# Shaping a minibinder for a phage head-tail adapter protein

Our target is a head-tail adapter protein from a bacterial phage, or possibly one domain of it.

Target sequence: MVNLDIQSIANEIDYYGTSVTVTEILDKTYSDWGDASYSTQNVTKTAFVQVLSQEDELVKEGIFQSGDKIFWFKGNESGIVRGNRIYHDSKWYEIVEVINHDVAGTTFIIEARAKKI

Its site combines a helix carrying Ile9, Glu12 and Tyr16, strands presenting Phe48, Gln50, Trp72, His101 and Phe108, and a loop with Val2 and Leu4. We begin with a 92-residue minibinder that meets the target mostly through its first helix, helped by its second helix and a loop near its end.

Starting design: MSKKTLIMLLLALIIFLVDFLQNLDEEEDEEKYEIAKEALEEFSELRKNFKDDDDIEKFAKIVRKLYPLFDEDDEDDVFEFDPERYAGRLAY

All structures and binding outcomes here come from computation, not measurement. Each variant is made from the working design, the best so far, and compared with it.

## Lys4 to tyrosine, Ile15 to valine

With tyrosine in place of Lys4 and valine in place of Ile15, predicted affinity is lower. In the starting first helix, the lysine hydrogen-bonds to the backbone of target Tyr16, and the isoleucine nestles among target Trp72, His101, Phe108 and Ile109. The variant cannot be placed reliably, and we cannot blame either mutation alone.

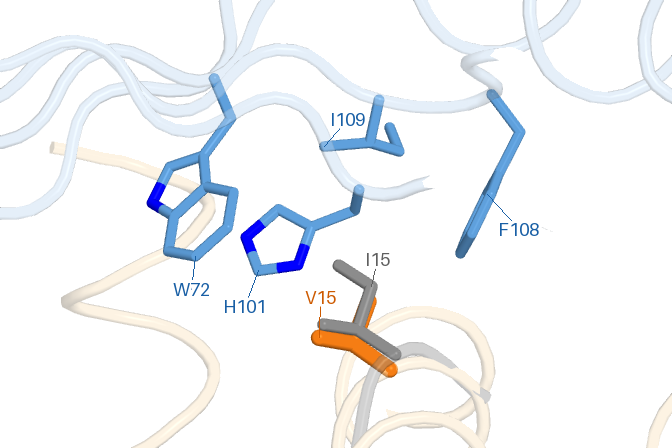
Valine in place of Ile15, overlaid on the earlier pose, with the old side chain gray, the new orange, and target Trp72, His101, Phe108 and Ile109 blue. The close-ups each come from a single predicted structure, whose polar contacts are dashed; the discussion ignores those that don't recur across predictions.

## Leu40 to phenylalanine, Leu90 to glutamate

Phenylalanine in place of Leu40, with glutamate in place of Leu90, ranks worse. Leu40, on the second helix, touches target Val2, while Leu90, in the loop, lies against target Gln50 and Trp72. Charge may suit that aromatic neighbourhood poorly, but the new arrangement is uncertain.

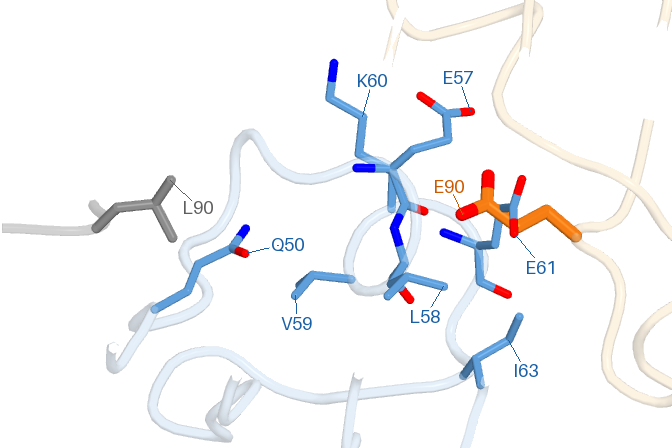
Glutamate in place of Leu90, overlaid on the earlier pose near target Gln50 and Glu57.

## Met8 to aspartate

Aspartate in place of Met8 comes out behind in the prediction. The first helix's methionine rests on target Phe48. No dependable pose emerges, but a short, charged side chain is probably a poor partner for that ring.

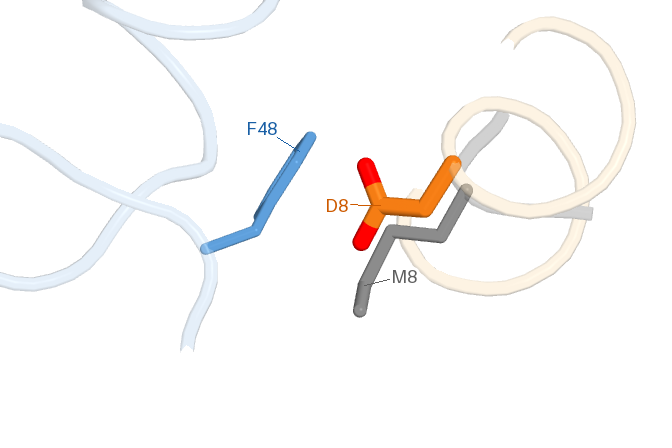
Aspartate in place of Met8, overlaid on the earlier pose beside target Phe48.

## Leu11 and Arg85 to tyrosine

With tyrosine in place of both Leu11 and Arg85, the binder is predicted to bind more weakly. The first helix's leucine sits against target Ile9 and Phe48, and the loop arginine forms a salt bridge with target Glu55. Tyrosine cannot supply that charge, though without a trustworthy pose the cause stays open.

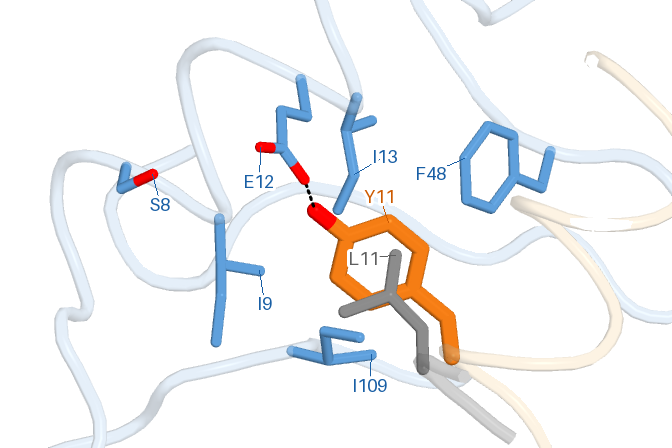
Tyrosine in place of Leu11, near target Ile9, Glu12 and Phe48.

## Ala12 to glutamine

Glutamine in place of Ala12 gives higher predicted affinity. The alanine, on the first helix, has no lasting contact, whereas glutamine reaches target Gln50 and hydrogen-bonds to it. Amides both donate and accept hydrogen bonds, so this pairing plausibly explains the gain. This becomes our working design.

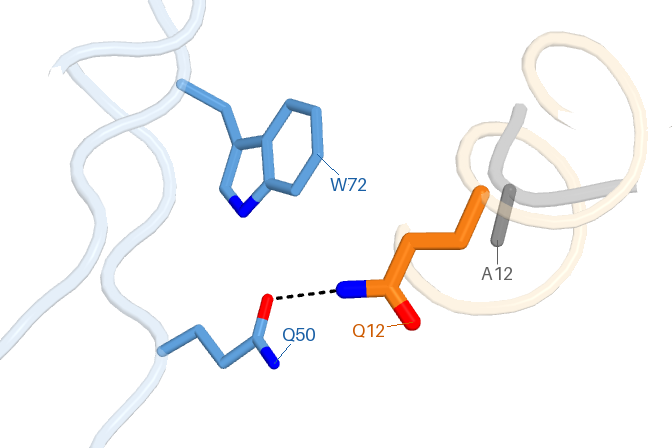
Glutamine in place of Ala12, with target Gln50 and Trp72.

## Met8 to glutamine, Leu11 to tyrosine

Next, glutamine in place of Met8 with tyrosine in place of Leu11 ranks worse. Position 8 still touches target Phe48. The tyrosine gains a hydrogen bond to target Glu12 but leaves target Ile13, and binder Lys3 and Lys4 lose contacts with target Tyr16. Perhaps the larger ring disturbs how the helix sits.

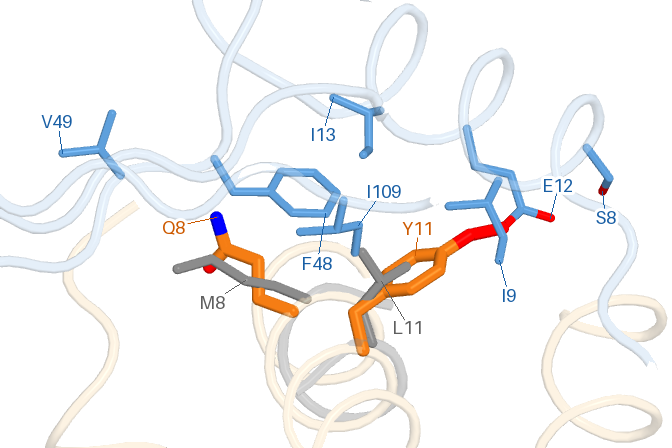
Glutamine in place of Met8 and tyrosine in place of Leu11, near target Glu12 and Phe48.

## Gln22 to methionine, Ser44 to aspartate

Methionine in place of Gln22 and aspartate in place of Ser44 come out ahead in the prediction. Position 22 gives up its hydrogen bond to the backbone of target Asp102. On the second helix, however, where serine only grazes target Leu4, aspartate settles against it and hydrogen-bonds to the backbone of target Asp5. That may outweigh the loss, and we keep both mutations.

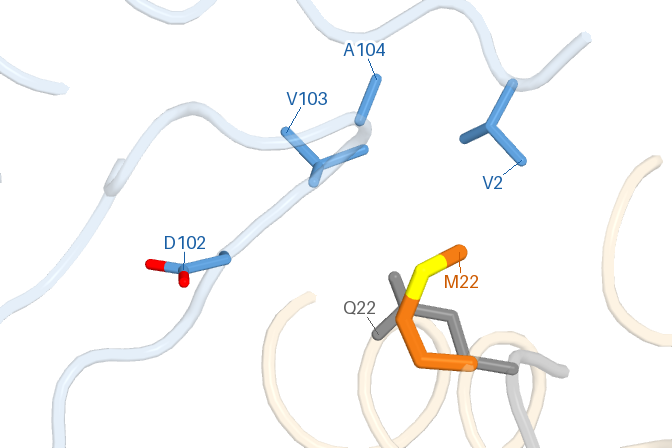
Methionine in place of Gln22, near target Val2, Asp102 and Ala104.

## Ile15 to valine, Phe50 to isoleucine

With valine in place of Ile15 and isoleucine in place of Phe50, the binder is predicted to bind more tightly. Valine keeps the same partners, and binder Leu11 gains contact with target Ile13 and Ile109, perhaps because the smaller side chain lets the helix settle. Loop position 50 has no steady contact either way, but could act indirectly. Both mutations go forward.

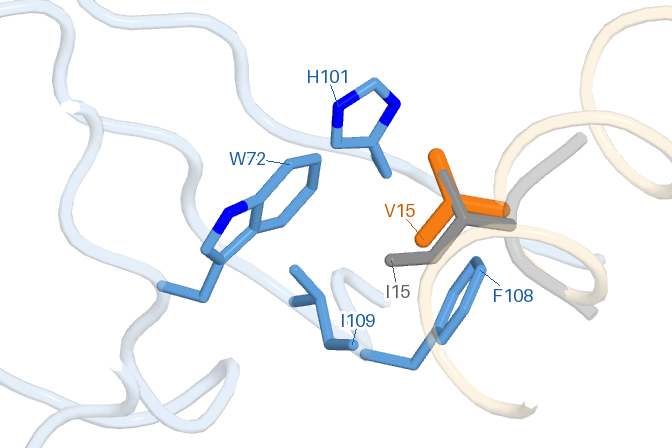
Valine in place of Ile15, among target Trp72, His101, Phe108 and Ile109.

## Arg47 to glutamate, Arg89 to asparagine

Predicted affinity is lower with glutamate in place of Arg47 and asparagine in place of Arg89. Consider the charges: Arg47, on the second helix, forms a salt bridge with target Glu12, and its replacement puts negative beside negative. Repulsion is a likely cause, although loop position 89 also loses a faint touch on target Glu55.

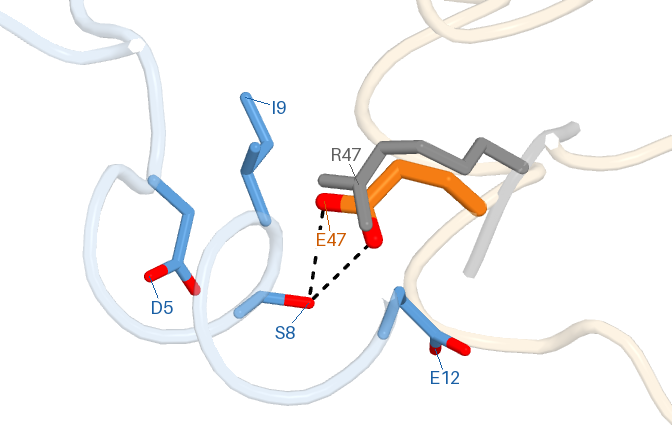
Glutamate in place of Arg47, near target Ser8 and Glu12.

## Ile14 and Val18 to asparagine

Asparagine in place of both Ile14 and Val18 ranks far worse. On the first helix, Ile14 covers target Leu4, and Val18 covers target Val103 and Phe108. The variant has no reliable placement; presumably polar amides match this greasy surface badly.

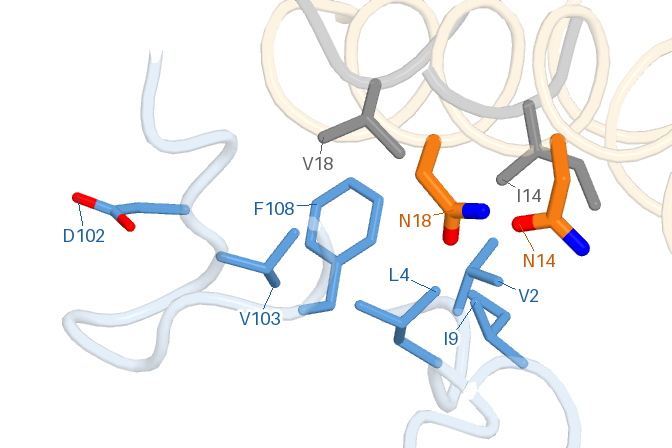
Asparagine in place of Ile14 and Val18, near target Leu4, Val103 and Phe108.

## Leu21 to tryptophan, Tyr92 to serine

Tryptophan in place of Leu21, with serine in place of Tyr92, falls behind in the prediction. The tryptophan leans on target Val2, which leucine only brushes, and neither residue at the binder's last position holds the target steadily. These contacts do not explain the decline.

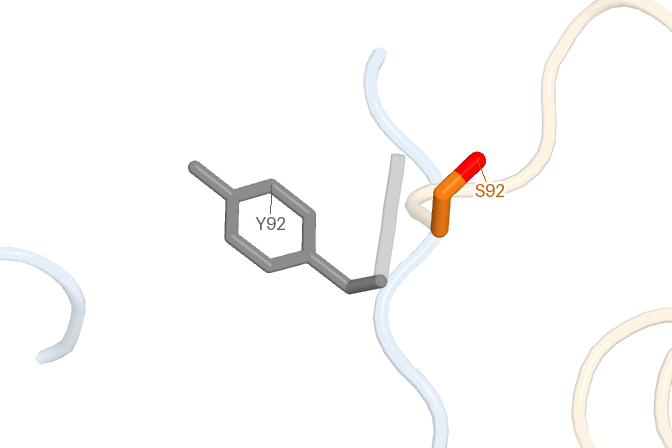
Serine in place of Tyr92, with the old binder overlaid on the new pose and no target residue nearby.

## Met8 to proline, Leu11 to tyrosine

Proline in place of Met8 and tyrosine in place of Leu11 leave predicted affinity about the same. Tyrosine adds contact with target Trp72 and a hydrogen bond to target Glu12. Proline, which tends to strain helices, loses target Val49, and packing on target Tyr16 diminishes. Gains and losses may cancel, and we keep neither mutation.

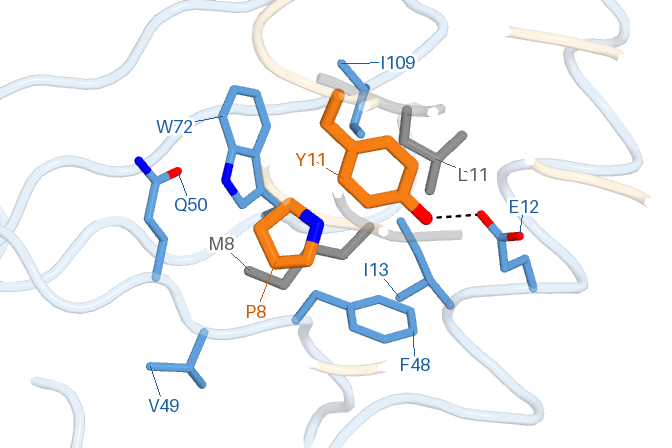
Proline in place of Met8 and tyrosine in place of Leu11, near target Glu12, Phe48 and Trp72.

## Val18 to methionine, Asp44 to tyrosine

With methionine in place of Val18 and tyrosine in place of Asp44, predicted affinity is far lower. Both retain their packing partners, but the hydrogen bond to the backbone of target Asp5 disappears. The binder shifts, and its Lys4 and Ile7 leave target Phe48, suggesting the added bulk fits poorly.

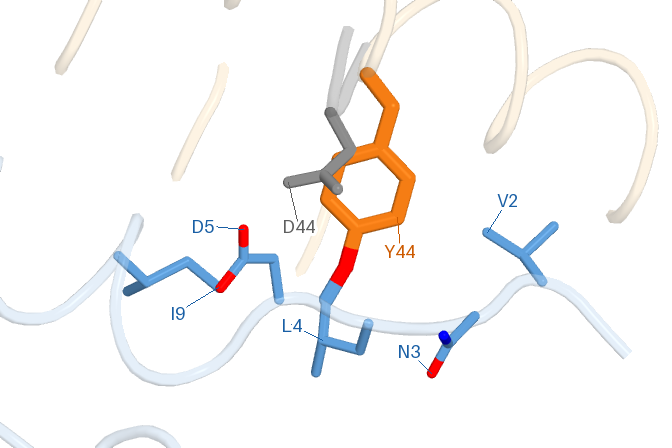
Tyrosine in place of Asp44, near target Leu4 and Asp5.

## Leu11 to lysine, Tyr92 to asparagine

Lysine in place of Leu11, with asparagine in place of Tyr92, comes out far behind in the prediction. Leu11 lies among target Ile9, Ile13, Phe48 and Ile109, while Tyr92 has no steady partner. The new pose is unresolved, but burying a charge in that hydrophobic patch is the likelier problem.

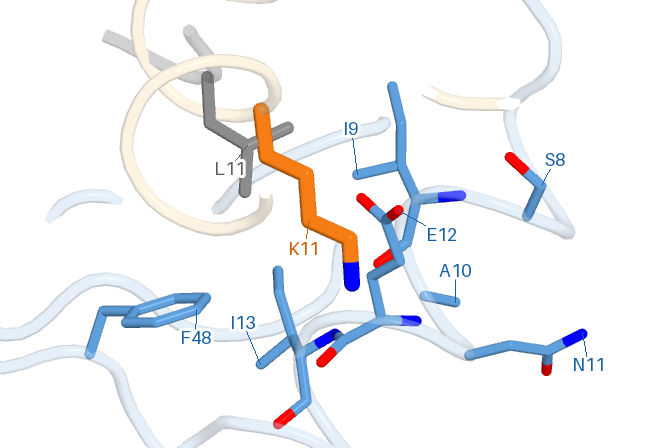
Lysine in place of Leu11, overlaid on the earlier pose near target Ile9, Ile13 and Phe48.

## Lys3 to tyrosine, Lys4 to glutamate

Tyrosine in place of Lys3 with glutamate in place of Lys4 ranks about level. Position 3 now only skims target Tyr16, and position 4 still touches it but loses the backbone hydrogen bond and target Phe48. This end of the helix seems to allow some variation. The working design stays.

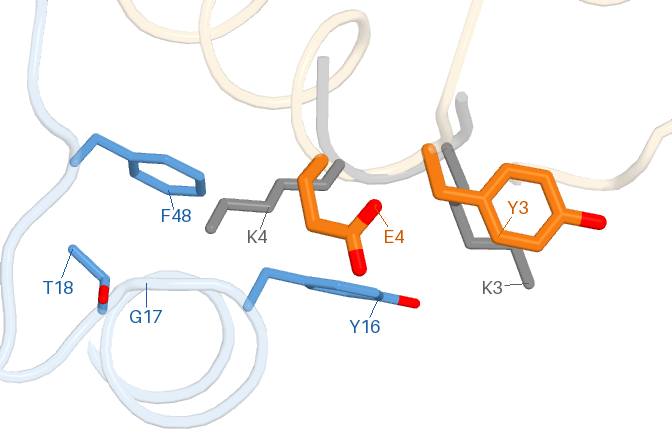
Tyrosine in place of Lys3 and glutamate in place of Lys4, near target Tyr16 and Phe48.

## Lys3 to threonine, Asp44 to glutamine

Predicted affinity is essentially unchanged with threonine in place of Lys3 and glutamine in place of Asp44. Threonine maintains contact with target Tyr16. Glutamine stays against target Leu4 and bonds to the target backbone at Asn3 instead of Asp5, possibly an even trade. Neither is carried forward.

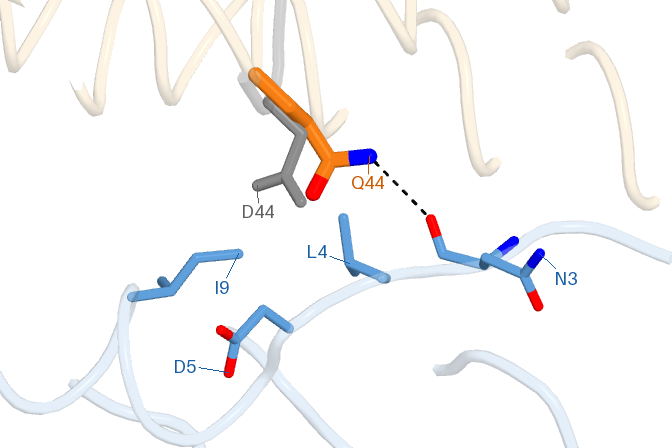
Glutamine in place of Asp44, with target Asn3, Leu4 and Asp5.

## Lys4 to phenylalanine, Tyr33 to aspartate

With phenylalanine in place of Lys4 and aspartate in place of Tyr33, the binder is predicted to bind far more weakly. Phenylalanine still meets target Tyr16 and Phe48 but cannot make lysine's hydrogen bond. On the second helix, position 33 loses glancing contact with target Met1 and Val2. Such modest changes do not readily explain so large a drop.

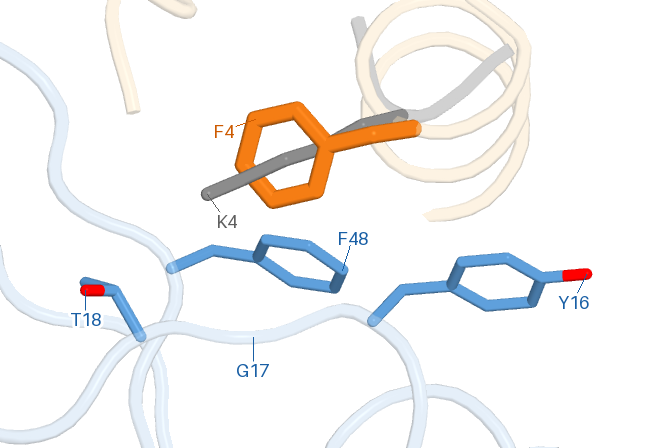
Phenylalanine in place of Lys4, near target Tyr16 and Phe48.

## Ile7 to methionine, Met8 to glutamine

Methionine in place of Ile7 with glutamine in place of Met8 ranks better. Position 7 keeps target Glu12, Tyr16 and Phe48 as neighbours. Glutamine stays on target Phe48 and trades packing against target Val49 and Gln50 for a hydrogen bond to the Val49 backbone. That bond may help, though the mutations are not tested separately. We adopt both.

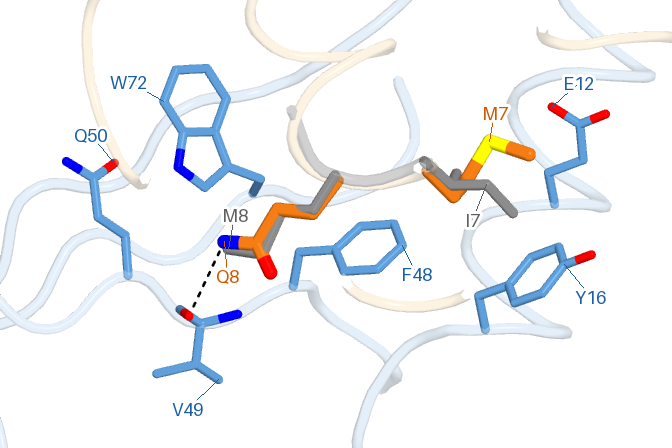
Methionine in place of Ile7 and glutamine in place of Met8, near target Tyr16, Phe48 and Val49.

## Leu40 to tryptophan, Arg89 to asparagine

Tryptophan in place of Leu40 and asparagine in place of Arg89 give far lower predicted affinity. The ring spreads from target Val2 onto Asn3 and Leu4, the pose moves, and binder Ile14 and Asp44 lose that leucine. Position 89 also loses its current salt bridge with target Glu111. Crowding and the missing charge could both contribute.

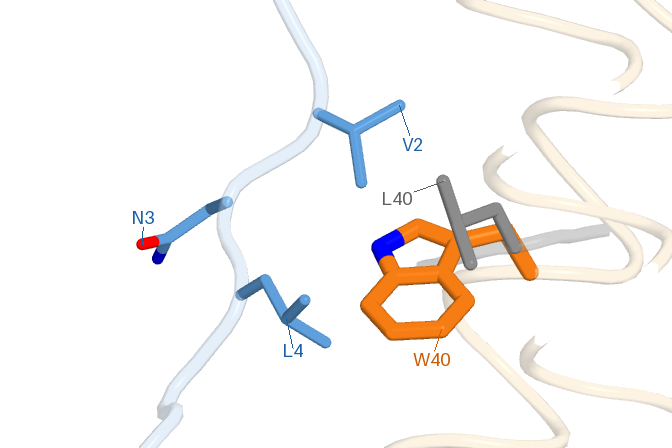
Tryptophan in place of Leu40, with target Val2, Asn3 and Leu4.

## What this target wants from a binder

The best design ranks far better than the start and carries Met7, Gln8, Gln12, Val15, Met22, Asp44 and Ile50.

Final design: MSKKTLMQLLLQLIVFLVDFLMNLDEEEDEEKYEIAKEALEEFDELRKNIKDDDDIEKFAKIVRKLYPLFDEDDEDDVFEFDPERYAGRLAY

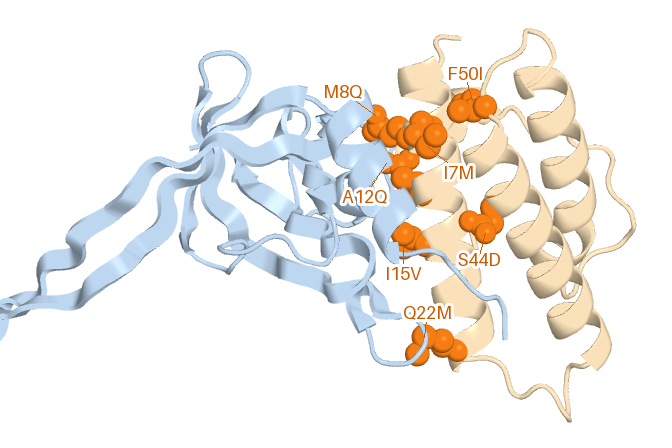
The final complex, with the target pale blue, the binder pale orange and the mutated side chains as orange spheres.

The predictions favor a helix with a moderately sized hydrophobic face: Met7 against target Tyr16 and Phe48, Leu11 against target Ile9 and Ile13, Ile14 on target Leu4, and Val15 and Val18 around target Phe108.

Around that face, they favor polar side chains that reach a partner. Gln12, bonding to target Gln50, is the only gain isolated by a single mutation. Gln8 bonds to the backbone of target Val49, Asp19 to target His101, and Lys4, in the final model, to target Thr18. On the second helix, they favor leucine at 40, aspartate or glutamine at 44, and a positive charge at 47 facing target Glu12.

They disfavor aspartate at binder position 8 and, on the less certain evidence of paired mutations, charged or amide side chains at 11, 14 and 18, and aromatic rings at 4, 40 and 44. Extra contact from a bigger side chain does not by itself bring higher predicted affinity.